Interviewer: The target is a STAS/SEC14 domain-containing protein from Xanthocytophaga, possibly a single domain of it: MVLITKDDQTAITQIEFGKNITVLDTEGYLSVSQMLIDKRQPFGLLFHYTEQYLKHDRLALQIQDGWFKTHALPAHVNCFGLAVVAETIENLGYAKHFQQKLIKKFLGCQTTFFKTVTEAENWLMLQKQTLSA

The starting design is an 81-residue minibinder: DRDFDDDVRELARFLRELARRHRFRLTDAFALRTDGIVIVEIRSDDGRLRIVFRRNPNGGRATLFYVYTDDNYAERFRRRR

In silico complex, binder last:
């Protein structure tokens, strides 16, 4: 399950990952990410892992990896940041596997990790201010 | 709201592409407007996917939508014989 909240005031889109991440969940949130790119307006992403244990479908991970590789280039200059929140990392293994697909480069923007949503939102707002200035 | 309507339209375009690739059909969009709240729902006919768009009134958060699949929900949306 994936829950997506787009905040038009902050331009931050939060993607919450639940217990089971299916192929459809993955393609759905990638479609939202594609929509944000296509609007050519500044946006930030917040990936929030709320569960202690997470099951990722293997094909979903492959689809995600392929999408990020295709969209790693400068055509995505309107993303001002990607914040990753993992509040309790007792099962870091598959969270880390997911992070490794994202960490090095995503949409031409900085990727940073936080313990809380508040810290992540504050960091994203600073990145947005740097763009608007 | 123009931004909400644009987001719904663009996401619906991507969902039709997704449905074609996965060989399922989407329901017609169901829309409800009441007390300044706008809800638009699109579902797959096999119950694998449910997308809900919600706009809150009076300067609340502009858009809440989710991509949603769950075995329990899939059973709820399956066609009856």
């Amino acid at each position: 399950m994936v829950l997506i909240t787009k905040d038009d005031q902050t331009a931050i889109t939060q993607i919450e990952f639940g217990k089971n991440i299916t192929v459809l969940d993955t393609e759905g949130y990638l479609s939202v990410s594609q929509m944000l790119i296509d609007k050519r307006q500044p946006f930030g992403l917040l990936f929030h892992y709320t569960e202690q244990y997470l099951k990722h479908d293997r094909l979903a991970l492959q689809i995600q990896d392929g999408w990020f590789k295709t969209h790693a280039l400068p055509a995505h200059v309107n993303c001002f940041g990607l914040a990753v929140v993992a509040e309790t990392i007792e099962n870091l293994g598959y969270a880390k596997h997911f992070q490794q697909k994202l960490i090095k480069k995503f949409l031409g923007c900085q990727t940073t990790f936080f313990k809380t949503v508040t810290e992540a939102e504050n960091w994203l707002m600073l990145q947005k201010q740097t763009l608007s200035a | 709201d123009r931004d909400f309507d644009d987001d719904v339209r663009e996401l619906a375009r991507f969902l039709r592409e997704l449905a074609r690739r996965h060989r399922f059909r989407l329901t017609d969009a169901f829309a409800l407007r009441t007390d300044g709240i706008v809800i638009v729902e699109i579902r797959s006919d096999d119950g694998r996917l449910r997308i809900v768009f919600r706009r809150n009134p009076n300067g609340g958060r502009a858009t809440l939508f989710y991509v949603y699949t769950d075995d329990n929900y899939a059973e709820r949306f399956r066609r009856r014989r």

What is the site like?

Designer: It combines a target strand, Val2 to Asp7, with the adjoining loops and a helical stretch from Val23 to Lys39. Hydrophobic side chains such as Leu24 and Met35 lie among charged ones such as Lys6 and Glu27. Every structure and outcome here is computed; no binder has been made or tested.

Interviewer: The opening round is Arg48→His, in a binder loop. Does it make the binder stickier?

Designer: The starting design has no reliable placement on the target, so its contacts are unknown. The mutant is predicted to be less sticky, and it is too uncertainly placed to show why.

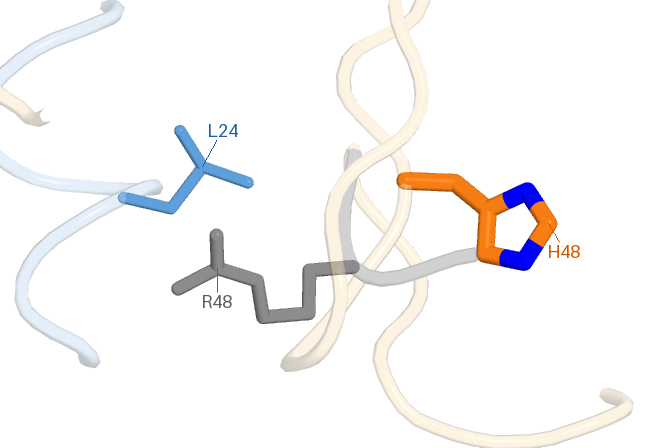
Arg48→His near target Leu24, with the old side chain gray, the new one orange and target residues blue. These views use one predicted model apiece and draw its polar contacts as dashes; a bond that most other predictions lack is treated as absent in the text.

Interviewer: Is Phe24→Tyr, in another loop, likely to hurt the interaction?

Designer: Yes, it is predicted to hurt. The ring gains a hydroxyl, but without a dependable pose I can't say what that group meets.

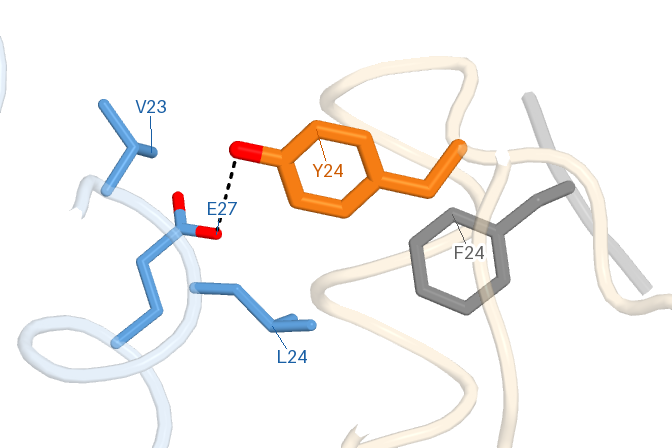
Phe24→Tyr with target Val23, Leu24 and Glu27.

Interviewer: Summarise the consequence of Thr63→Arg, in the binder's fourth strand.

Designer: Reduced predicted binding. A long, charged side chain replaces a compact, strand-favoring one, though no trustworthy contacts explain the loss.

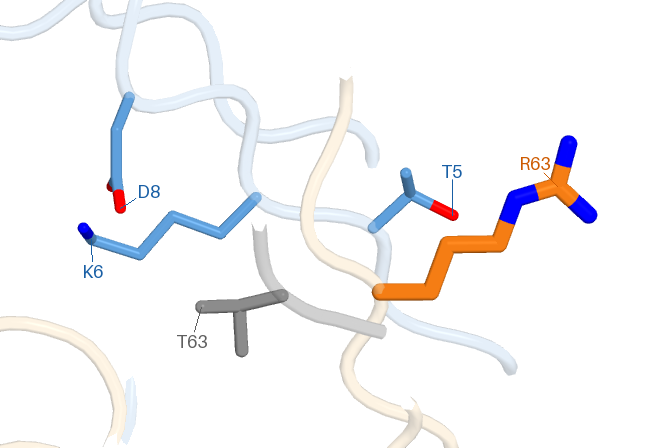
Thr63→Arg with target Thr5, Lys6 and Asp8.

Interviewer: Leu64→Thr + Val67→Arg + Tyr73→Glu makes that strand and the second helix more polar. Bad news?

Designer: Yes, modelled binding suffers. The placement stays uncertain, and no single mutation can be blamed.

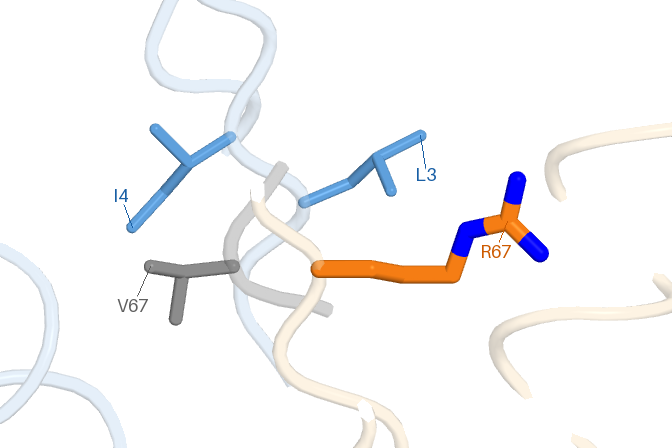
Val67→Arg with target Leu3 and Ile4, the old binder laid onto the new pose.

Interviewer: Does Glu10→Arg + Leu18→Phe + Leu64→Gln, in the first helix and fourth strand, make it stickier?

Designer: No, it is computed to be less sticky, again with no settled pose to interpret.

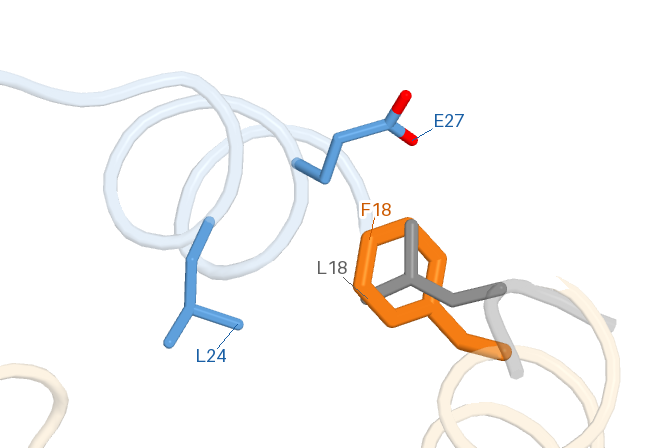
Leu18→Phe with target Leu24 and Glu27.

Interviewer: Would Leu18→Met + Thr63→Val + Tyr66→Arg, in the same helix and strand, hurt?

Designer: Yes, the prediction is weaker binding, for reasons the uncertain structure can't reveal.

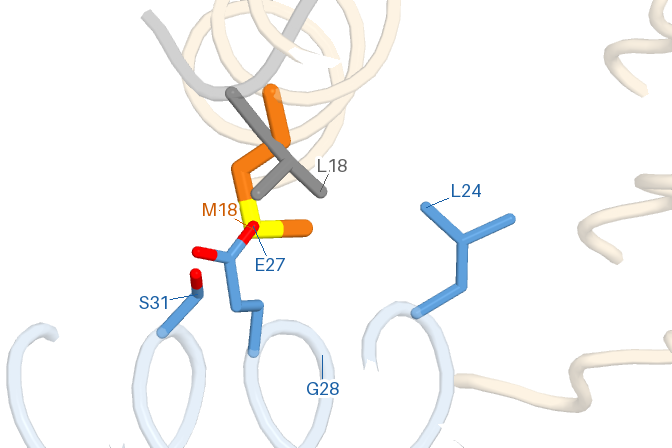
Leu18→Met with target Leu24, Glu27, Gly28 and Ser31.

Interviewer: Sum up Leu11→Met + Phe65→Ser, also in those two elements.

Designer: Binding is expected to fall. The strand gives up a large hydrophobic ring, but its contacts are unknown. The starting design remains the incumbent.

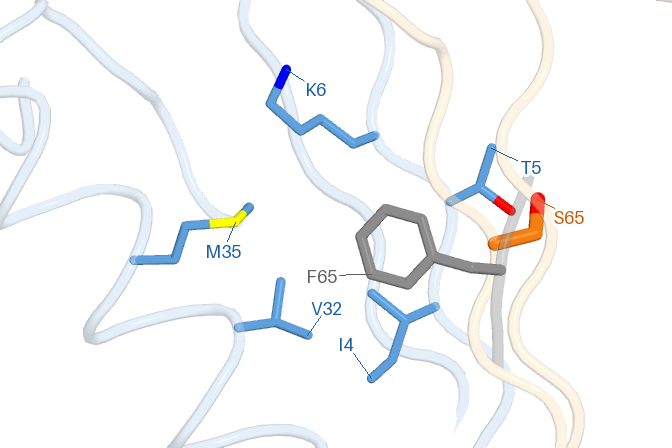
Phe65→Ser with target Ile4, Val32 and Met35.

Interviewer: Is Leu18→Ile + Tyr66→Leu, again pairing helix and strand, bad news?

Designer: No, good news: predicted binding rises, and a credible pose appears. Binder Ile18 rests against target Glu27, and Leu66 against target Val2 and Gly28. Leucine may fit better than a bulky tyrosine between the target's strand and helix, but either mutation could be responsible. Both carry forward.

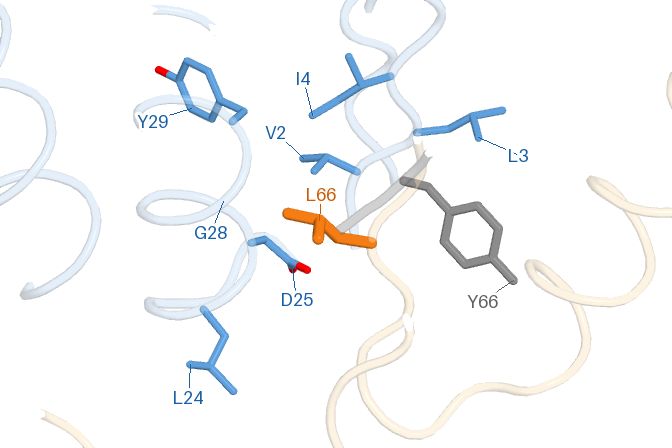
Tyr66→Leu with target Val2, Ile4, Leu24 and Gly28.

Interviewer: In that incumbent, fourth-strand Tyr68 touches target Leu24. Does Tyr68→Ser make the binder stickier?

Designer: Yes, stickier in the prediction. Ser68 makes no lasting contact, but binder Leu49 now reaches target Leu24, and Leu66 reaches target Met1. Removing the ring may let its neighbours settle closer. Ser68 joins the incumbent.

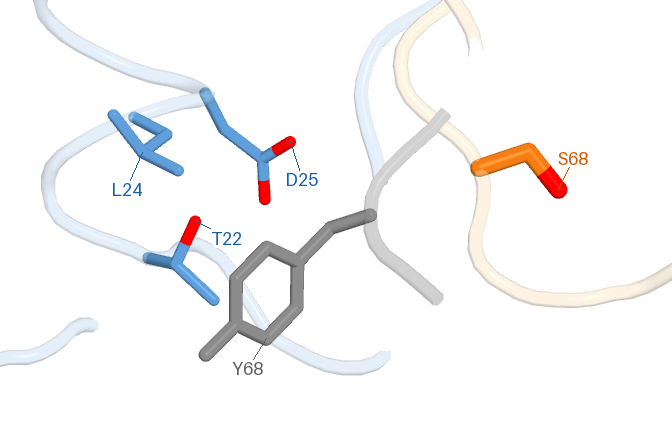
Tyr68→Ser with target Thr22, Leu24 and Asp25.

Interviewer: Arg50, in the third strand, has no consistent target partner. Is Arg50→Pro likely to hurt?

Designer: Yes, predicted binding drops sharply, and the pose becomes unreliable. Proline lacks a backbone NH for strand pairing, so it probably disrupts the binder's own sheet.

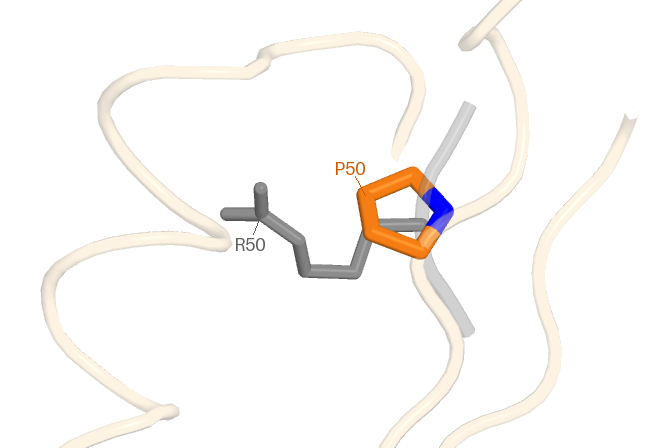
Arg50→Pro, with no target residue near enough to draw.

Interviewer: The binder's loop residue Phe24 leans on target Leu24. What is the consequence of Phe24→Gly?

Designer: Greatly reduced predicted binding, with no clear placement left. Glycine removes the ring and adds flexibility, plausibly costing both hydrophobic contact and loop stability.

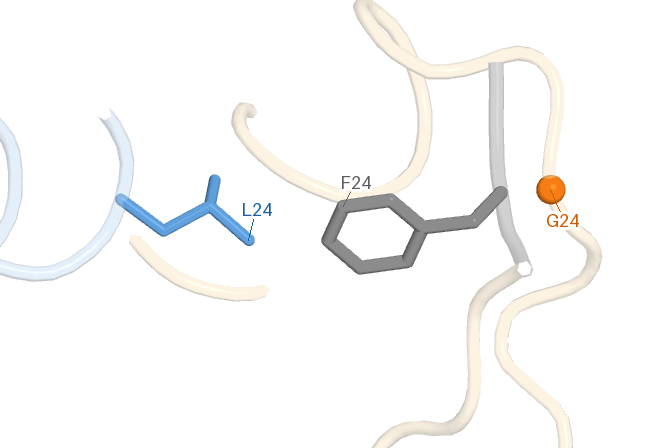
Phe24→Gly near target Leu24, the variant laid onto the earlier design's pose.

Interviewer: Fourth-strand Leu64 and Phe65 both form backbone hydrogen bonds with target Ile4. Leu64 touches target Lys6, Phe65 touches target Ile4 and Gly28, and second-helix Asn72 has no regular partner. Is Leu64→Thr + Phe65→Ile + Asn72→Glu bad news?

Designer: No, predicted binding rises greatly, and all three enter the incumbent. Thr64 now lies against target Thr5, Ile65 keeps the backbone bond to Ile4, and Glu72 stays off the interface. Binder Asp7, Phe14 and His22 gain packing against target Lys6, Met35 and Glu27, respectively. Meanwhile binder Leu11, Gly60 and Arg61 lose their respective links to target Met35, Asp8 and Asp7.

Threonine and isoleucine are beta-branched and favor strands, which may improve the pairing and reseat the helix. No mutation earns the credit alone, and Leu64→Thr also appears in an earlier losing combination.

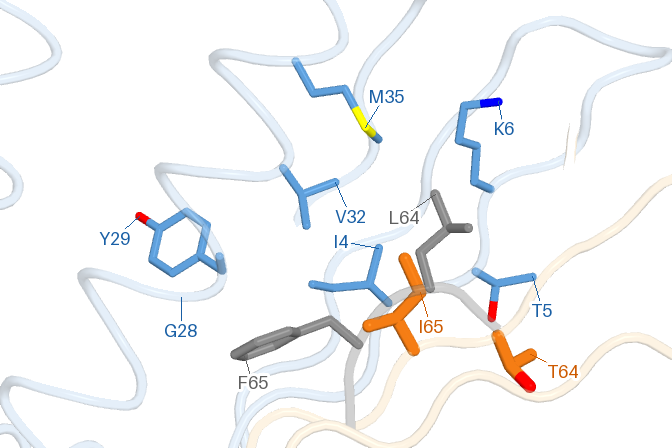
Phe65→Ile and Leu64→Thr with target Ile4, Thr5, Lys6 and Gly28.

Interviewer: First-helix Asp7 touches target Lys6 and Met35, forms salt bridges with Lys6 and Lys39, and sits near the target's like-charged Asp8. Loop residue Asp45 has no steady partner, while second-helix Phe77 meets target Leu3. Does Asp7→Arg + Asp45→Pro + Phe77→Asp make it stickier?

Designer: No, it is modelled as far less sticky and loses its defined pose. Arginine facing lysines and aspartate facing leucine both look unfavorable, though the proline could contribute too.

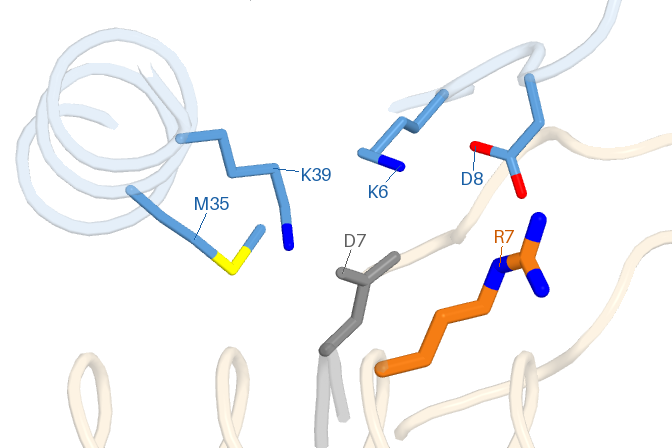
Asp7→Arg with target Lys6, Asp8, Met35 and Lys39, the variant laid onto the earlier design's pose.

Interviewer: First-helix Phe14 covers target Ser31, Gln34 and Met35, while loop residue Ser44 makes no stable contact. Would Phe14→Arg + Ser44→Val hurt?

Designer: Yes, badly, according to the prediction. Arg14 still touches target Ser31 and forms a salt bridge with Asp38, but leaves Gln34 and Met35. Binder Arg55 also loses its bridge to target Asp8, among other shifts. An exposed charge pair may be a poor substitute for the ring's broad packing, although the valine's share is unknown.

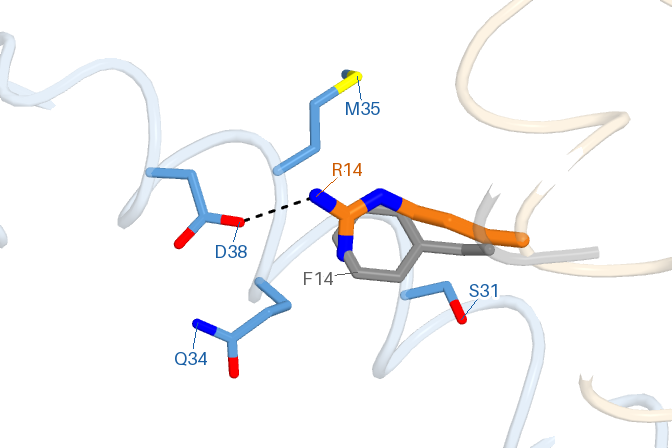
Phe14→Arg with target Ser31, Gln34, Met35 and Asp38.

Interviewer: Fourth-strand Thr63 hydrogen-bonds to target Lys6, backbone to backbone. Summarise Thr63→Ile.

Designer: Much weaker computed binding. Ile63 keeps the bond and adds packing against that lysine. Other contacts shift: binder Asp7 stops packing against target Lys6, and Leu11 trades target Ser31 for Met35. The contacts don't readily explain so large a loss, but this position may prefer a small polar side chain.

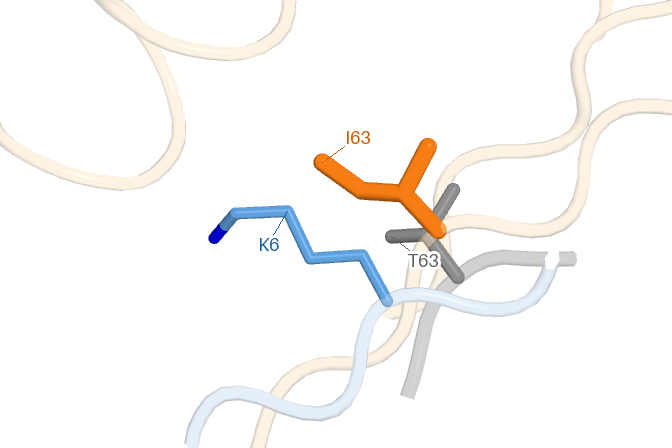
Thr63→Ile with target Lys6.

Interviewer: Along that strand, Val67 pairs with the backbone of target Val2 and nestles against target Asp25 and Gly28. Is Val67→Arg bad news?

Designer: Yes, predicted binding suffers severely, and no reliable pose remains. The nearby aspartate might seem inviting, but the space beside target Gly28 probably suits a compact hydrophobic group and cannot accommodate arginine.

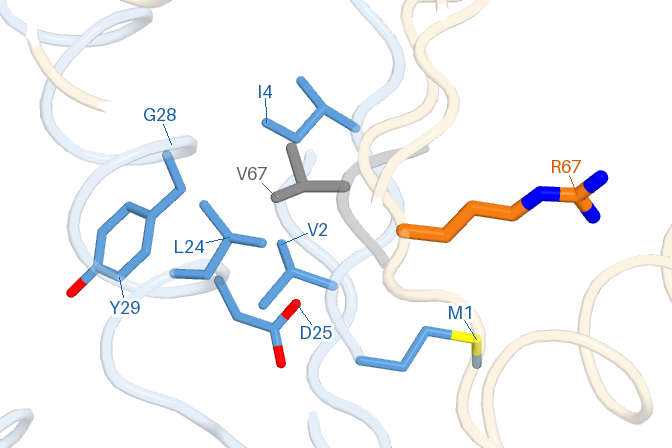
Val67→Arg with target Val2, Asp25, Gly28 and Tyr29.

Interviewer: The incumbent's Phe14 still lies on the target helix, third-strand Val52 has no lasting target contact, and loop residue Thr69 touches target Thr22 and Leu24. Does Phe14→Arg + Val52→Thr + Thr69→Met make it stickier?

Designer: No, it is predicted to be far less sticky. Arg14 touches target Ser31 and Met35 and bridges to Asp38, while Met69 only grazes target Leu24. Binder Arg55 and Arg61 lose their bonds to target Asp8. Again the new salt bridge seems not to repay the losses, though the mutations can't be separated.

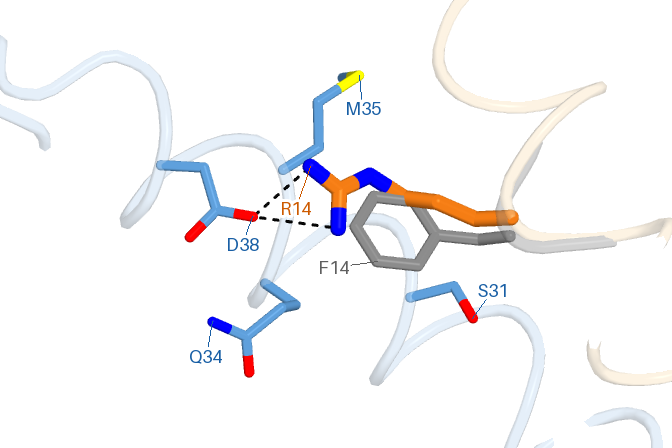
Phe14→Arg beside target Ser31, Gln34, Met35 and Asp38.

Interviewer: Phe24→Gly + Asp45→Pro + Thr63→Ile changes the ring on target Leu24, a loop residue off the interface, and the strand partner of target Lys6. Is that likely to hurt?

Designer: Yes, the predicted loss is large. Neither Gly24 nor Pro45 holds a target contact, while Ile63 keeps its backbone bond and rests on the lysine. Binder Arg55 loses its bridge to target Asp8, and Phe77 leaves target Leu3. The glycine and isoleucine are each unfavorable alone, so both probably contribute.

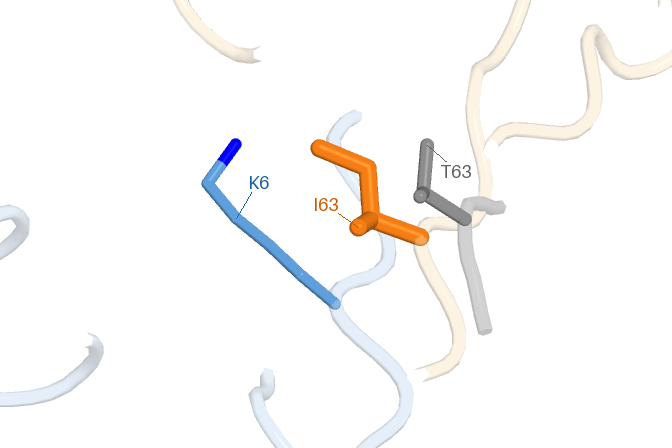
Thr63→Ile beside target Lys6.

Interviewer: First-helix Glu10 touches target Met35, loop residue Arg48 brushes target Leu24, and Val67 meets target Val2, Asp25 and Gly28. Sum up Glu10→Pro + Arg48→Ile + Val67→Thr.

Designer: Greatly reduced modelled binding, with no dependable placement. Proline may break the helix, and threonine puts a hydroxyl in valine's snug spot, but the cause isn't isolated.

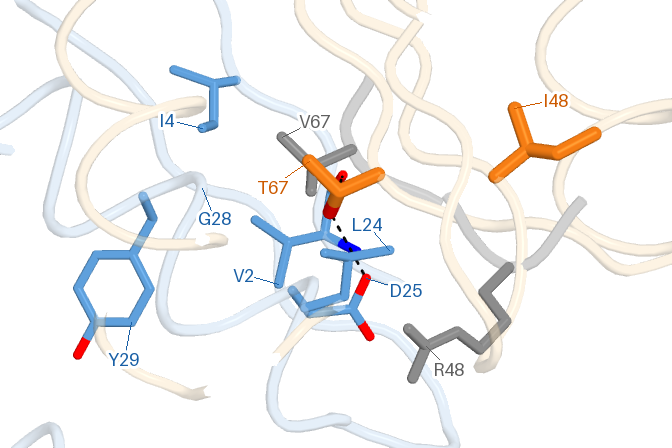
Val67→Thr and Arg48→Ile with target Val2, Leu24, Asp25 and Gly28.

Interviewer: Which design is best overall?

Designer: The incumbent carrying Leu18→Ile + Leu64→Thr + Phe65→Ile + Tyr66→Leu + Tyr68→Ser + Asn72→Glu. It has a confidently modelled interface and far better predicted binding than the start. Its sequence is: DRDFDDDVRELARFLREIARRHRFRLTDAFALRTDGIVIVEIRSDDGRLRIVFRRNPNGGRATTILVSTDDEYAERFRRRR

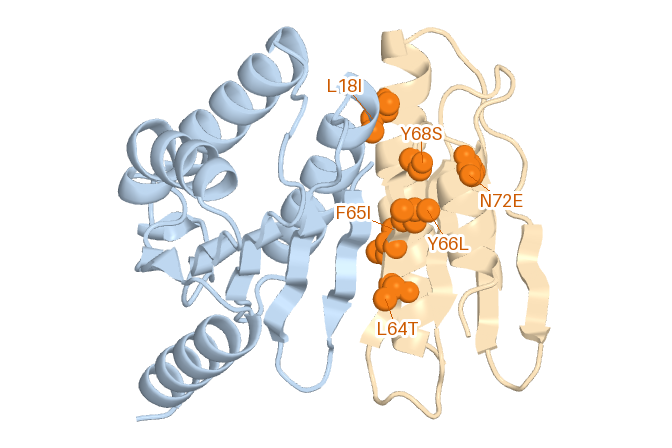
The whole final complex, target pale blue and binder pale orange, with side chains that differ from the start as orange spheres.

Interviewer: What does this target want from a binder?

Designer: The predictions favor a strand that pairs with the target's own. Binder Arg61, Thr63, Ile65 and Val67 make backbone hydrogen bonds with target Asp8, Lys6, Ile4 and Val2, respectively. Single mutations support threonine at 63, compact valine at 67 and small serine at 68. The evidence for Thr64, Ile65 and Leu66 comes only from combinations.

They also favor a helix alongside, with acidic Asp7 facing target Lys6 and Lys39, aromatic Phe14 over target Ser31, Gln34 and Met35, and Ile18, Arg21 and His22 offering packing and polar partners to target Glu27. Hydrophobic Phe24 and Leu49 cover target Leu24, while Leu66 and Phe77 cover target Leu3. Basic Arg55 pairs with target Asp8.

The predictions disfavor proline within the binder's sheet, larger side chains at 63 or 67, and removing the ring at 24. Combinations that reverse the charge at 7 or trade the ring at 14 for a salt bridge also fare poorly.